Side-chain substitutions in a minibinder against a Mitsuokella helix-turn-helix protein

The target is a DNA-binding helix-turn-helix protein from Mitsuokella sp. oral taxon 131, possibly a single domain of it.

Target sequence: MGATEKIAAFVDGLPKDCIEVRTEEQIRFHLPRKSYPCPHCGSTHTIVNSYGAVKMYGLNSSVEYIYRRRRMLCQDCKRTFSEDAPFLPMWQRTPLNRLRQVRARANFSQEDVMRAIGVSKFFYTQFEAIKDPVIPTLPVAIKIANFLHTTVEDIWGDMEGGG

Starting minibinder: GAEEMRRIARKVKPIVKRHFKSDPEGRRRLVAAIRNEDEKAVMALLGEVLRGAKLRREQKRLIYLMQQVLVNGFSPAMSDALRILIQ

This is the structural model for those sequences.
């Protein structure tokens, strides 16, 4: 089941009052309200300070999914925090490098890159693994970056180098 | 350089040996591919070893060696390192 099917099923399971917008082009939703203890001091005296707009990246869908994530304010310690979002690990999480985003932005599939550098799909996907990506050696990183019309720094510049 | 290639080949050798313990025909194919300097065949056979590896550290070692093969082909240093796998 791909990321698009997972988020669609999750949103379909939400109460109807959690859906703020549903059109052919956009679904905007928030989570059901619950208790939000402050992670800094433990206080239950917390209020909604604002709503964010978290776009769901990497979806192959004509429908844009926007998660209206609550930013809470603790009335006791005056610090803010974001509501817990347990579904985010299921379909999207912060990548350890930018390879997937840069490839997708350039409109290349994983198959395009694997063919260009002459490796199997299983080999290539190790570089894009979410939970412990293999860092390519510099020569391989250069091959990938050149094919994607960008630089090694654009893809791997804010992490351990390739190799 | 050449010593790094040999170092990684020594770490990969037990993984290759374990993989082909129950597949002597596959091992013969790997020996032939290395001796014939058939880069495509070597990459395919190492890919099979990679798919069978269960430990992440073994996968990383295999992928590192395969990146060296991809970049260097059968240079003399790479050929020497790959021959370690079949000793």
């Amino acid at each position: 089941m791909g990321a698009t099917e997972k988020i669609a099923a999750f949103v379909d399971g939400l109460p109807k009052d959690c859906i703020e917008v549903r059109t052919e082009e956009q679904i905007r939703f928030h989570l059901p309200r619950k208790s939000y203890p402050c992670p800094h001091c433990g206080s239950t005296h917390t209020i909604v300070n604002s709503y964010g707009a978290v776009k769901m990246y990497g979806l192959n869908s004509s429908v844009e999914y926007i998660y209206r994530r609550r930013r809470m304010l603790c009335q006791d310690c005056k610090r803010t925090f974001s509501e817990d979002a347990p579904f985010l690990p299921m379909w999207q999480r912060t990548p350890l490098n930018r390879l997937r985003q840069v490839r997708a932005r350039a409109n290349f599939s994983q198959e395009d890159v694997m063919r260009a550098i002459g490796v199997s799909k299983f080999f290539y996907t190790q570089f894009e693994a979410i939970k412990d990506p293999v860092i390519p050696t510099l020569p391989v990183a250069i091959k990938i970056a050149n094919f994607l019309h960008t630089t090694v720094e654009d893809i791997w510049g804010d992490m351990e180098g390739g190799g | 350089g050449a010593e790094e290639m040999r170092r990684i080949a020594r770490k990969v050798k037990p993984i290759v040996k374990r993989h082909f313990k129950s597949d002597p025909e596959g091992r013969r194919r790997l020996v032939a591919a290395i001796r014939n300097e058939d880069e495509k065949a070597v990459m395919a056979l190492l890919g099979e070893v990679l798919r069978g590896a269960k430990l992440r550290r073994e996968q990383k070692r295999l992928i590192y060696l395969m990146q060296q093969v991809l970049v260097n082909g059968f240079s003399p240093a790479m050929s020497d390192a790959l021959r370690i796998l079949i000793q």

All structures and effects on binding described here are computed predictions, not measurements.

The first mutant, D80A, is predicted to bind more weakly than the starting design, which serves as the template. Asp80, in binder helix 5, has no stable contact with the target, yet the alanine mutant cannot be placed on it reliably. The contacts do not explain this loss.

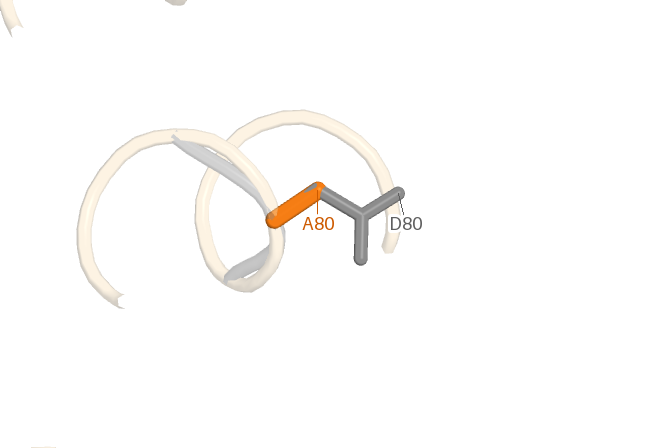
D80A overlaid on the template pose, with the old side chain gray, the new one orange and no target residue (blue in the close-ups) near enough to draw. Here and below, any dashes link polar atoms that lie close in one sampled model; the text follows the consensus of the predictions, so the two can differ.

With L70Q, predicted affinity falls sharply. Leu70, in binder helix 4, rests against the target's Val119, whereas the glutamine mutant has no dependable binding mode. A polar amide is probably a poor substitute for leucine beside this hydrophobic loop residue.

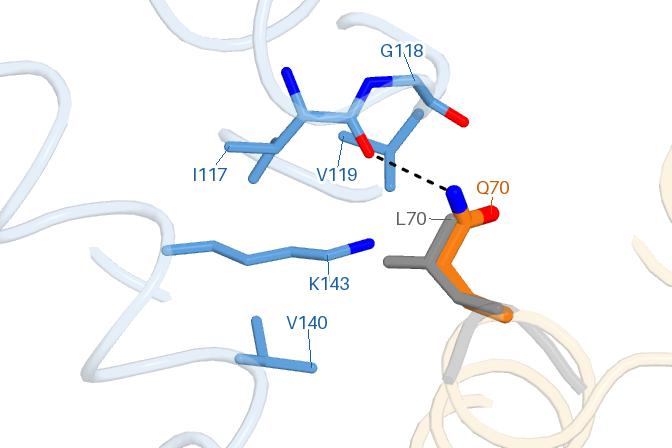
L70Q near target residues Ile117, Gly118, Val119 and Val140.

L50W+I63V comes out far behind in the prediction. Leu50, in binder helix 3, lies against the target's Phe122 and Phe123, while Ile63, in helix 4, meets the target's Phe123, Gln126 and Val134. The mutant's placement is uncertain. Tryptophan may crowd the aromatic rings, or the shorter valine may leave a gap, but their effects cannot be separated.

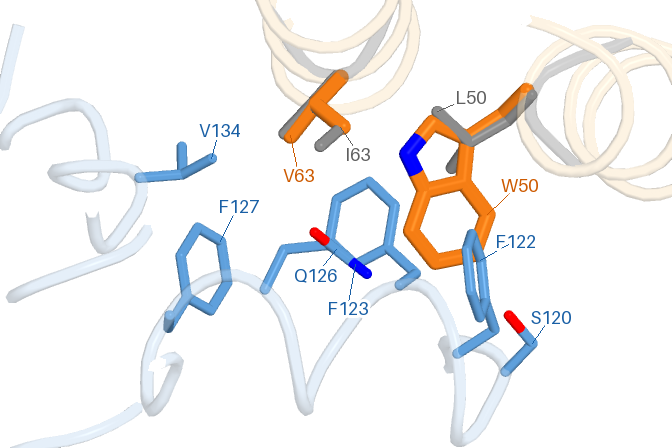
L50W+I63V overlaid on the template pose, near target residues Phe122, Phe123, Gln126 and Val134.

K60N+L70Y is computed to be strongly unfavorable and yields no convincing complex. Asparagine lacks the charge for the salt bridge that Lys60, in binder helix 4, makes with the target's Asp132. Tyrosine puts a bulky ring where leucine met the target's Val119. Either change could be responsible.

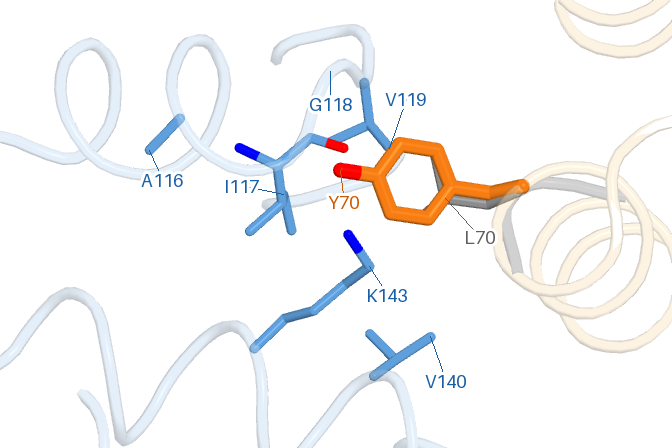
L70Y overlaid on the template pose, near target residues Ile117, Gly118, Val119 and Val140.

Q67A underperforms badly in silico. Gln67, in binder helix 4, fits against the target's Phe127, Pro136, Thr137 and Val140, and hydrogen-bonds to both the side chain and backbone of Thr137. Alanine has neither the reach nor the amide for this, and the docking becomes unreliable. Gln67 therefore appears to be an anchor.

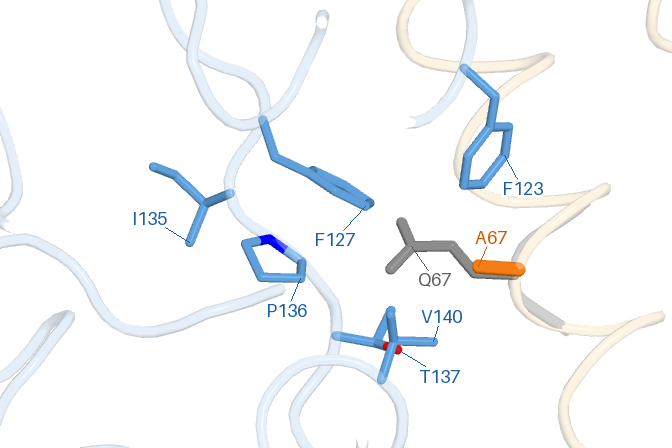
Q67A overlaid on the template pose, near target residues Phe127, Pro136, Thr137 and Val140.

Q68Y leaves predicted affinity essentially unchanged. The binder's Gln68 only grazes the target's Thr137, and tyrosine finds no lasting partner. Elsewhere, binder Arg61 gains a salt bridge to target Glu25 and binder Ile63 reaches target Phe127, without net benefit. The substitution is not kept.

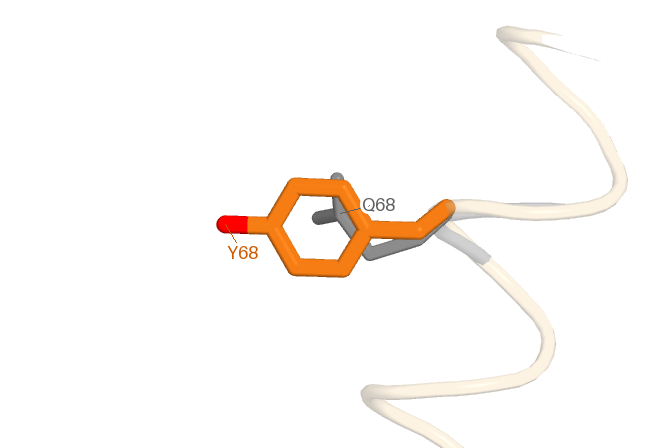
Q68Y with the old binder overlaid on the new pose and no target residue near enough to draw.

R51K is computed to be neutral, so the template stands. In binder helix 3, lysine leans on the target's Phe122 as arginine did. Both have a long aliphatic stem and a positive tip, which suggests that the guanidinium group itself is dispensable.

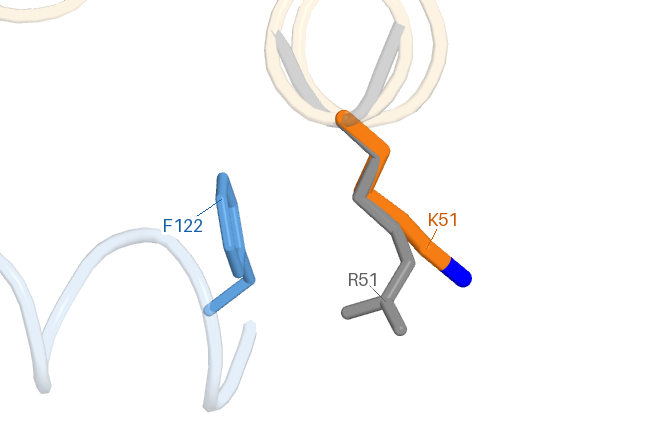
R51K beside target Phe122, with the old binder overlaid on the new pose.

The mutant L50M+L70E is predicted to bind far more weakly, with no well-defined pose. Methionine is a more flexible partner than leucine for the target's Phe122 and Phe123, and glutamate brings a charge to the site beside the target's Val119. The result is consistent with L70Q, although the methionine may contribute.

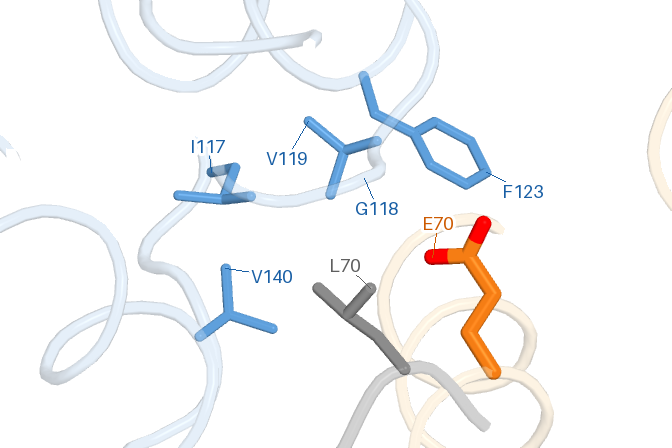
L70E near target residues Ile117, Val119, Phe123 and Val140.

Predicted affinity falls steeply for M66Y+L70K, which also lacks a trustworthy pose. Met66, in binder helix 4, ordinarily packs against the target's Phe123, and this mutant stiffens and enlarges it while putting a positive charge at position 70. Neither substitution is isolated here, but every mutant so far that replaces Leu70 has fared much worse.

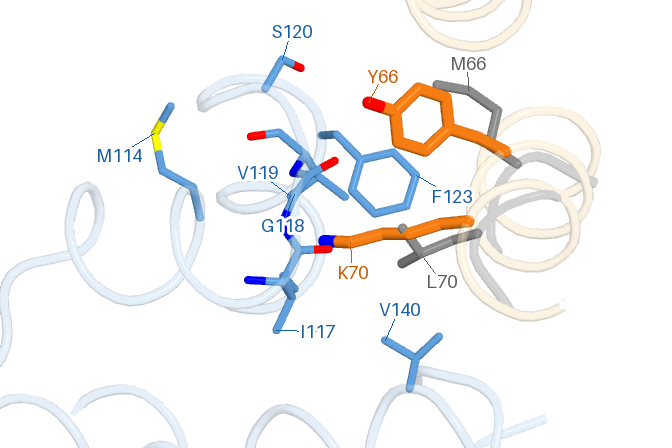
M66Y+L70K overlaid on the template pose, near target residues Ile117, Val119, Phe123 and Val140.

Q59I outperforms the template in silico. Gln59, in binder helix 4, has no persistent target contact, whereas isoleucine packs against the target's Gln126, plausibly covering the aliphatic part of that side chain. Binder Ile63 also reaches target Phe127, while binder Arg51 and Leu70 lose touch with target Phe122 and Val119, respectively. The Ile63 contact also arose with the neutral Q68Y, so the new isoleucine's own packing is the likelier source of the gain. This mutant becomes the template.

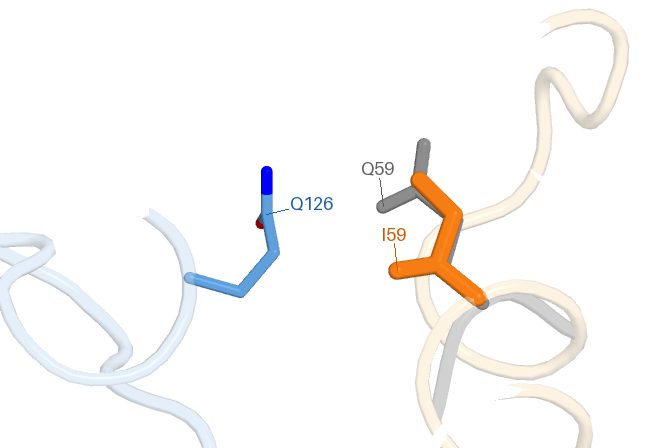
Q59I beside target Gln126.

On this template, R29K is computed to be highly unfavorable. Arg29, in binder helix 2, does not engage the target steadily, and lysine preserves its charge, yet the mutant has no credible docked arrangement. Nothing at the interface accounts for this.

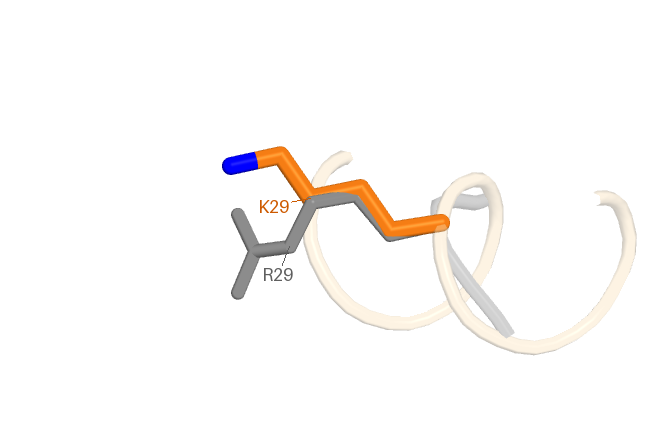
R29K overlaid on the template pose, with no target residue near enough to draw.

R56F comes out behind in the prediction. Arg56, in binder helix 4, hydrogen-bonds to the target's Gln126 and the backbone of Asp132, and forms a salt bridge with the Asp132 side chain. Phenylalanine packs against Asp132 and Val134 but cannot make these polar interactions, and the salt bridge from binder Lys60 to Asp132 also disappears. Nonpolar packing seems a poor exchange for charge pairing at this acidic loop position.

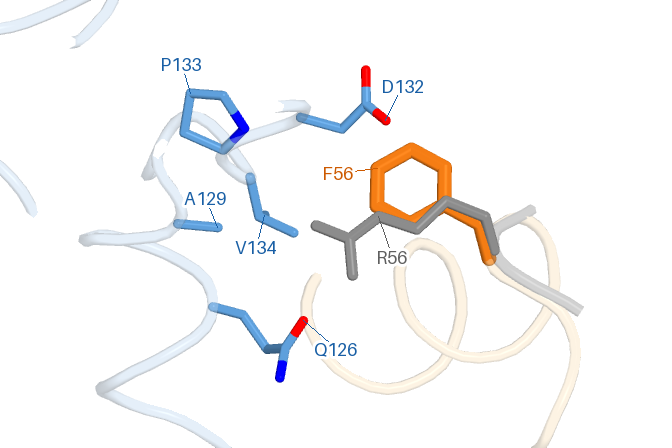
R56F near target residues Gln126, Asp132, Pro133 and Val134.

With R7K+G47D, predicted affinity rises markedly. Position 7, in binder helix 1, has no steady target contact as either arginine or lysine. In helix 3, aspartate replaces a glycine that had none and hydrogen-bonds to the target's Ser120, a natural donor for a carboxylate. Binder Arg51 also regains target Phe122. The new hydrogen bond is a plausible explanation, but neither substitution is tested alone. Both join Q59I in the template.

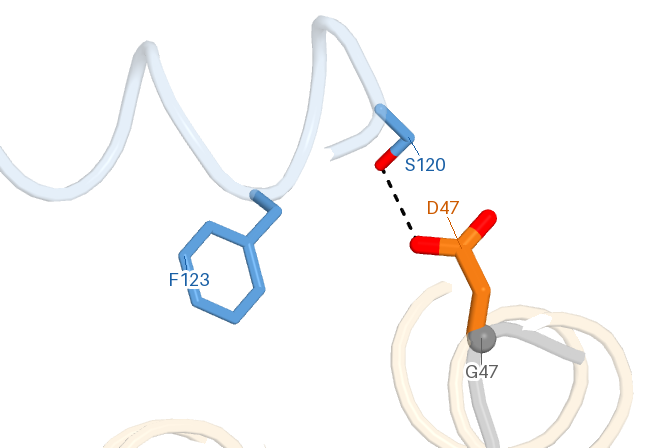
G47D near target residues Ser120 and Phe123.

Y64L comes out about level in the prediction and is not adopted. Tyr64, in binder helix 4, lies against the target's Thr137, which leucine only brushes. This packing apparently contributes little.

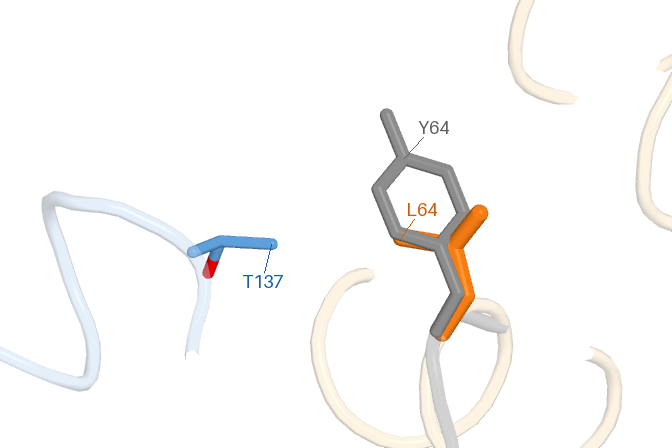
Y64L beside target Thr137.

M66Y, now without an accompanying substitution, is predicted to bind much more weakly. Tyrosine keeps methionine's contact with the target's Phe123 and adds one with Val119, but binder Ile63 loses target Phe127. The rigid ring may disturb packing that flexible methionine accommodates. It could therefore have contributed to the earlier result for M66Y+L70K.

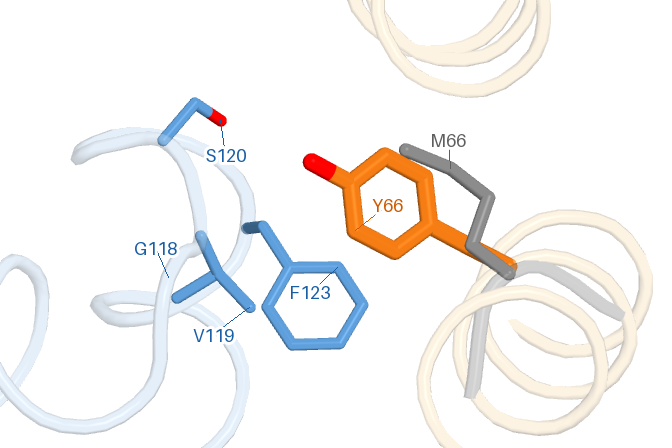
M66Y near target residues Val119, Ser120 and Phe123.

R61L makes no appreciable difference in silico, and the template is retained. Neither arginine nor leucine at this helix 4 position of the binder holds a contact with the target, consistent with its charge mattering little.

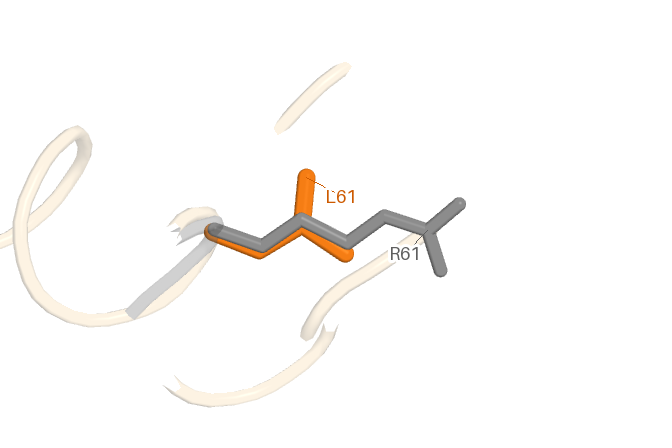
R61L, with no target residue near enough to draw.

The best design overall carries R7K+G47D+Q59I. It is predicted to bind far more tightly than the starting design, and its interface is modelled with confidence.

Final minibinder: GAEEMRKIARKVKPIVKRHFKSDPEGRRRLVAAIRNEDEKAVMALLDEVLRGAKLRREIKRLIYLMQQVLVNGFSPAMSDALRILIQ

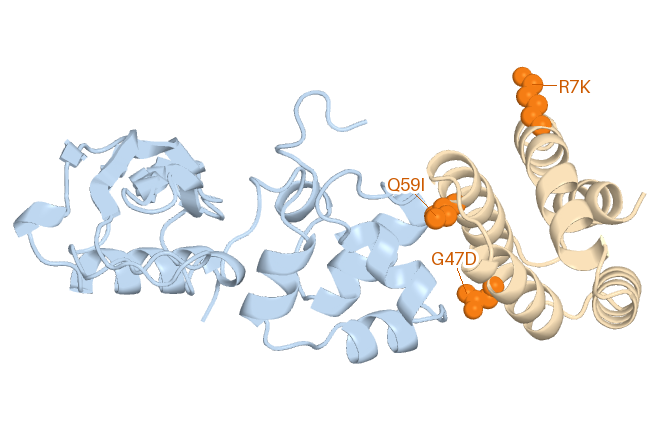
The final complex, with the target pale blue, the binder pale orange and side chains that differ from the start as orange spheres.

The predictions favor a binder that covers the target's Phe122, Phe123, Phe127 and Val134 with nonpolar side chains of moderate size, supplied by Leu50, Ile63 and Met66. Binder Ile59 extends this packing to target Gln126, and either arginine or lysine at position 51 suits target Phe122. Binder Val71 meets target Pro139, although it is never varied. Around this core, the favored polar partners are glutamine at binder position 67 for target Thr137, positive side chains at 56 and 60 for Asp132 and, with less certainty, aspartate at 47 for Ser120.

The predictions argue against truncating binder Gln67 or placing an aromatic ring at 56 or 66. They also disfavor polar or charged replacements for Leu70, even though its contact with target Val119 is absent from the final model. Binder positions 61, 64 and 68 tolerate the substitutions tried, but a lack of contact does not guarantee tolerance, and Arg29 and Asp80 are best left in place.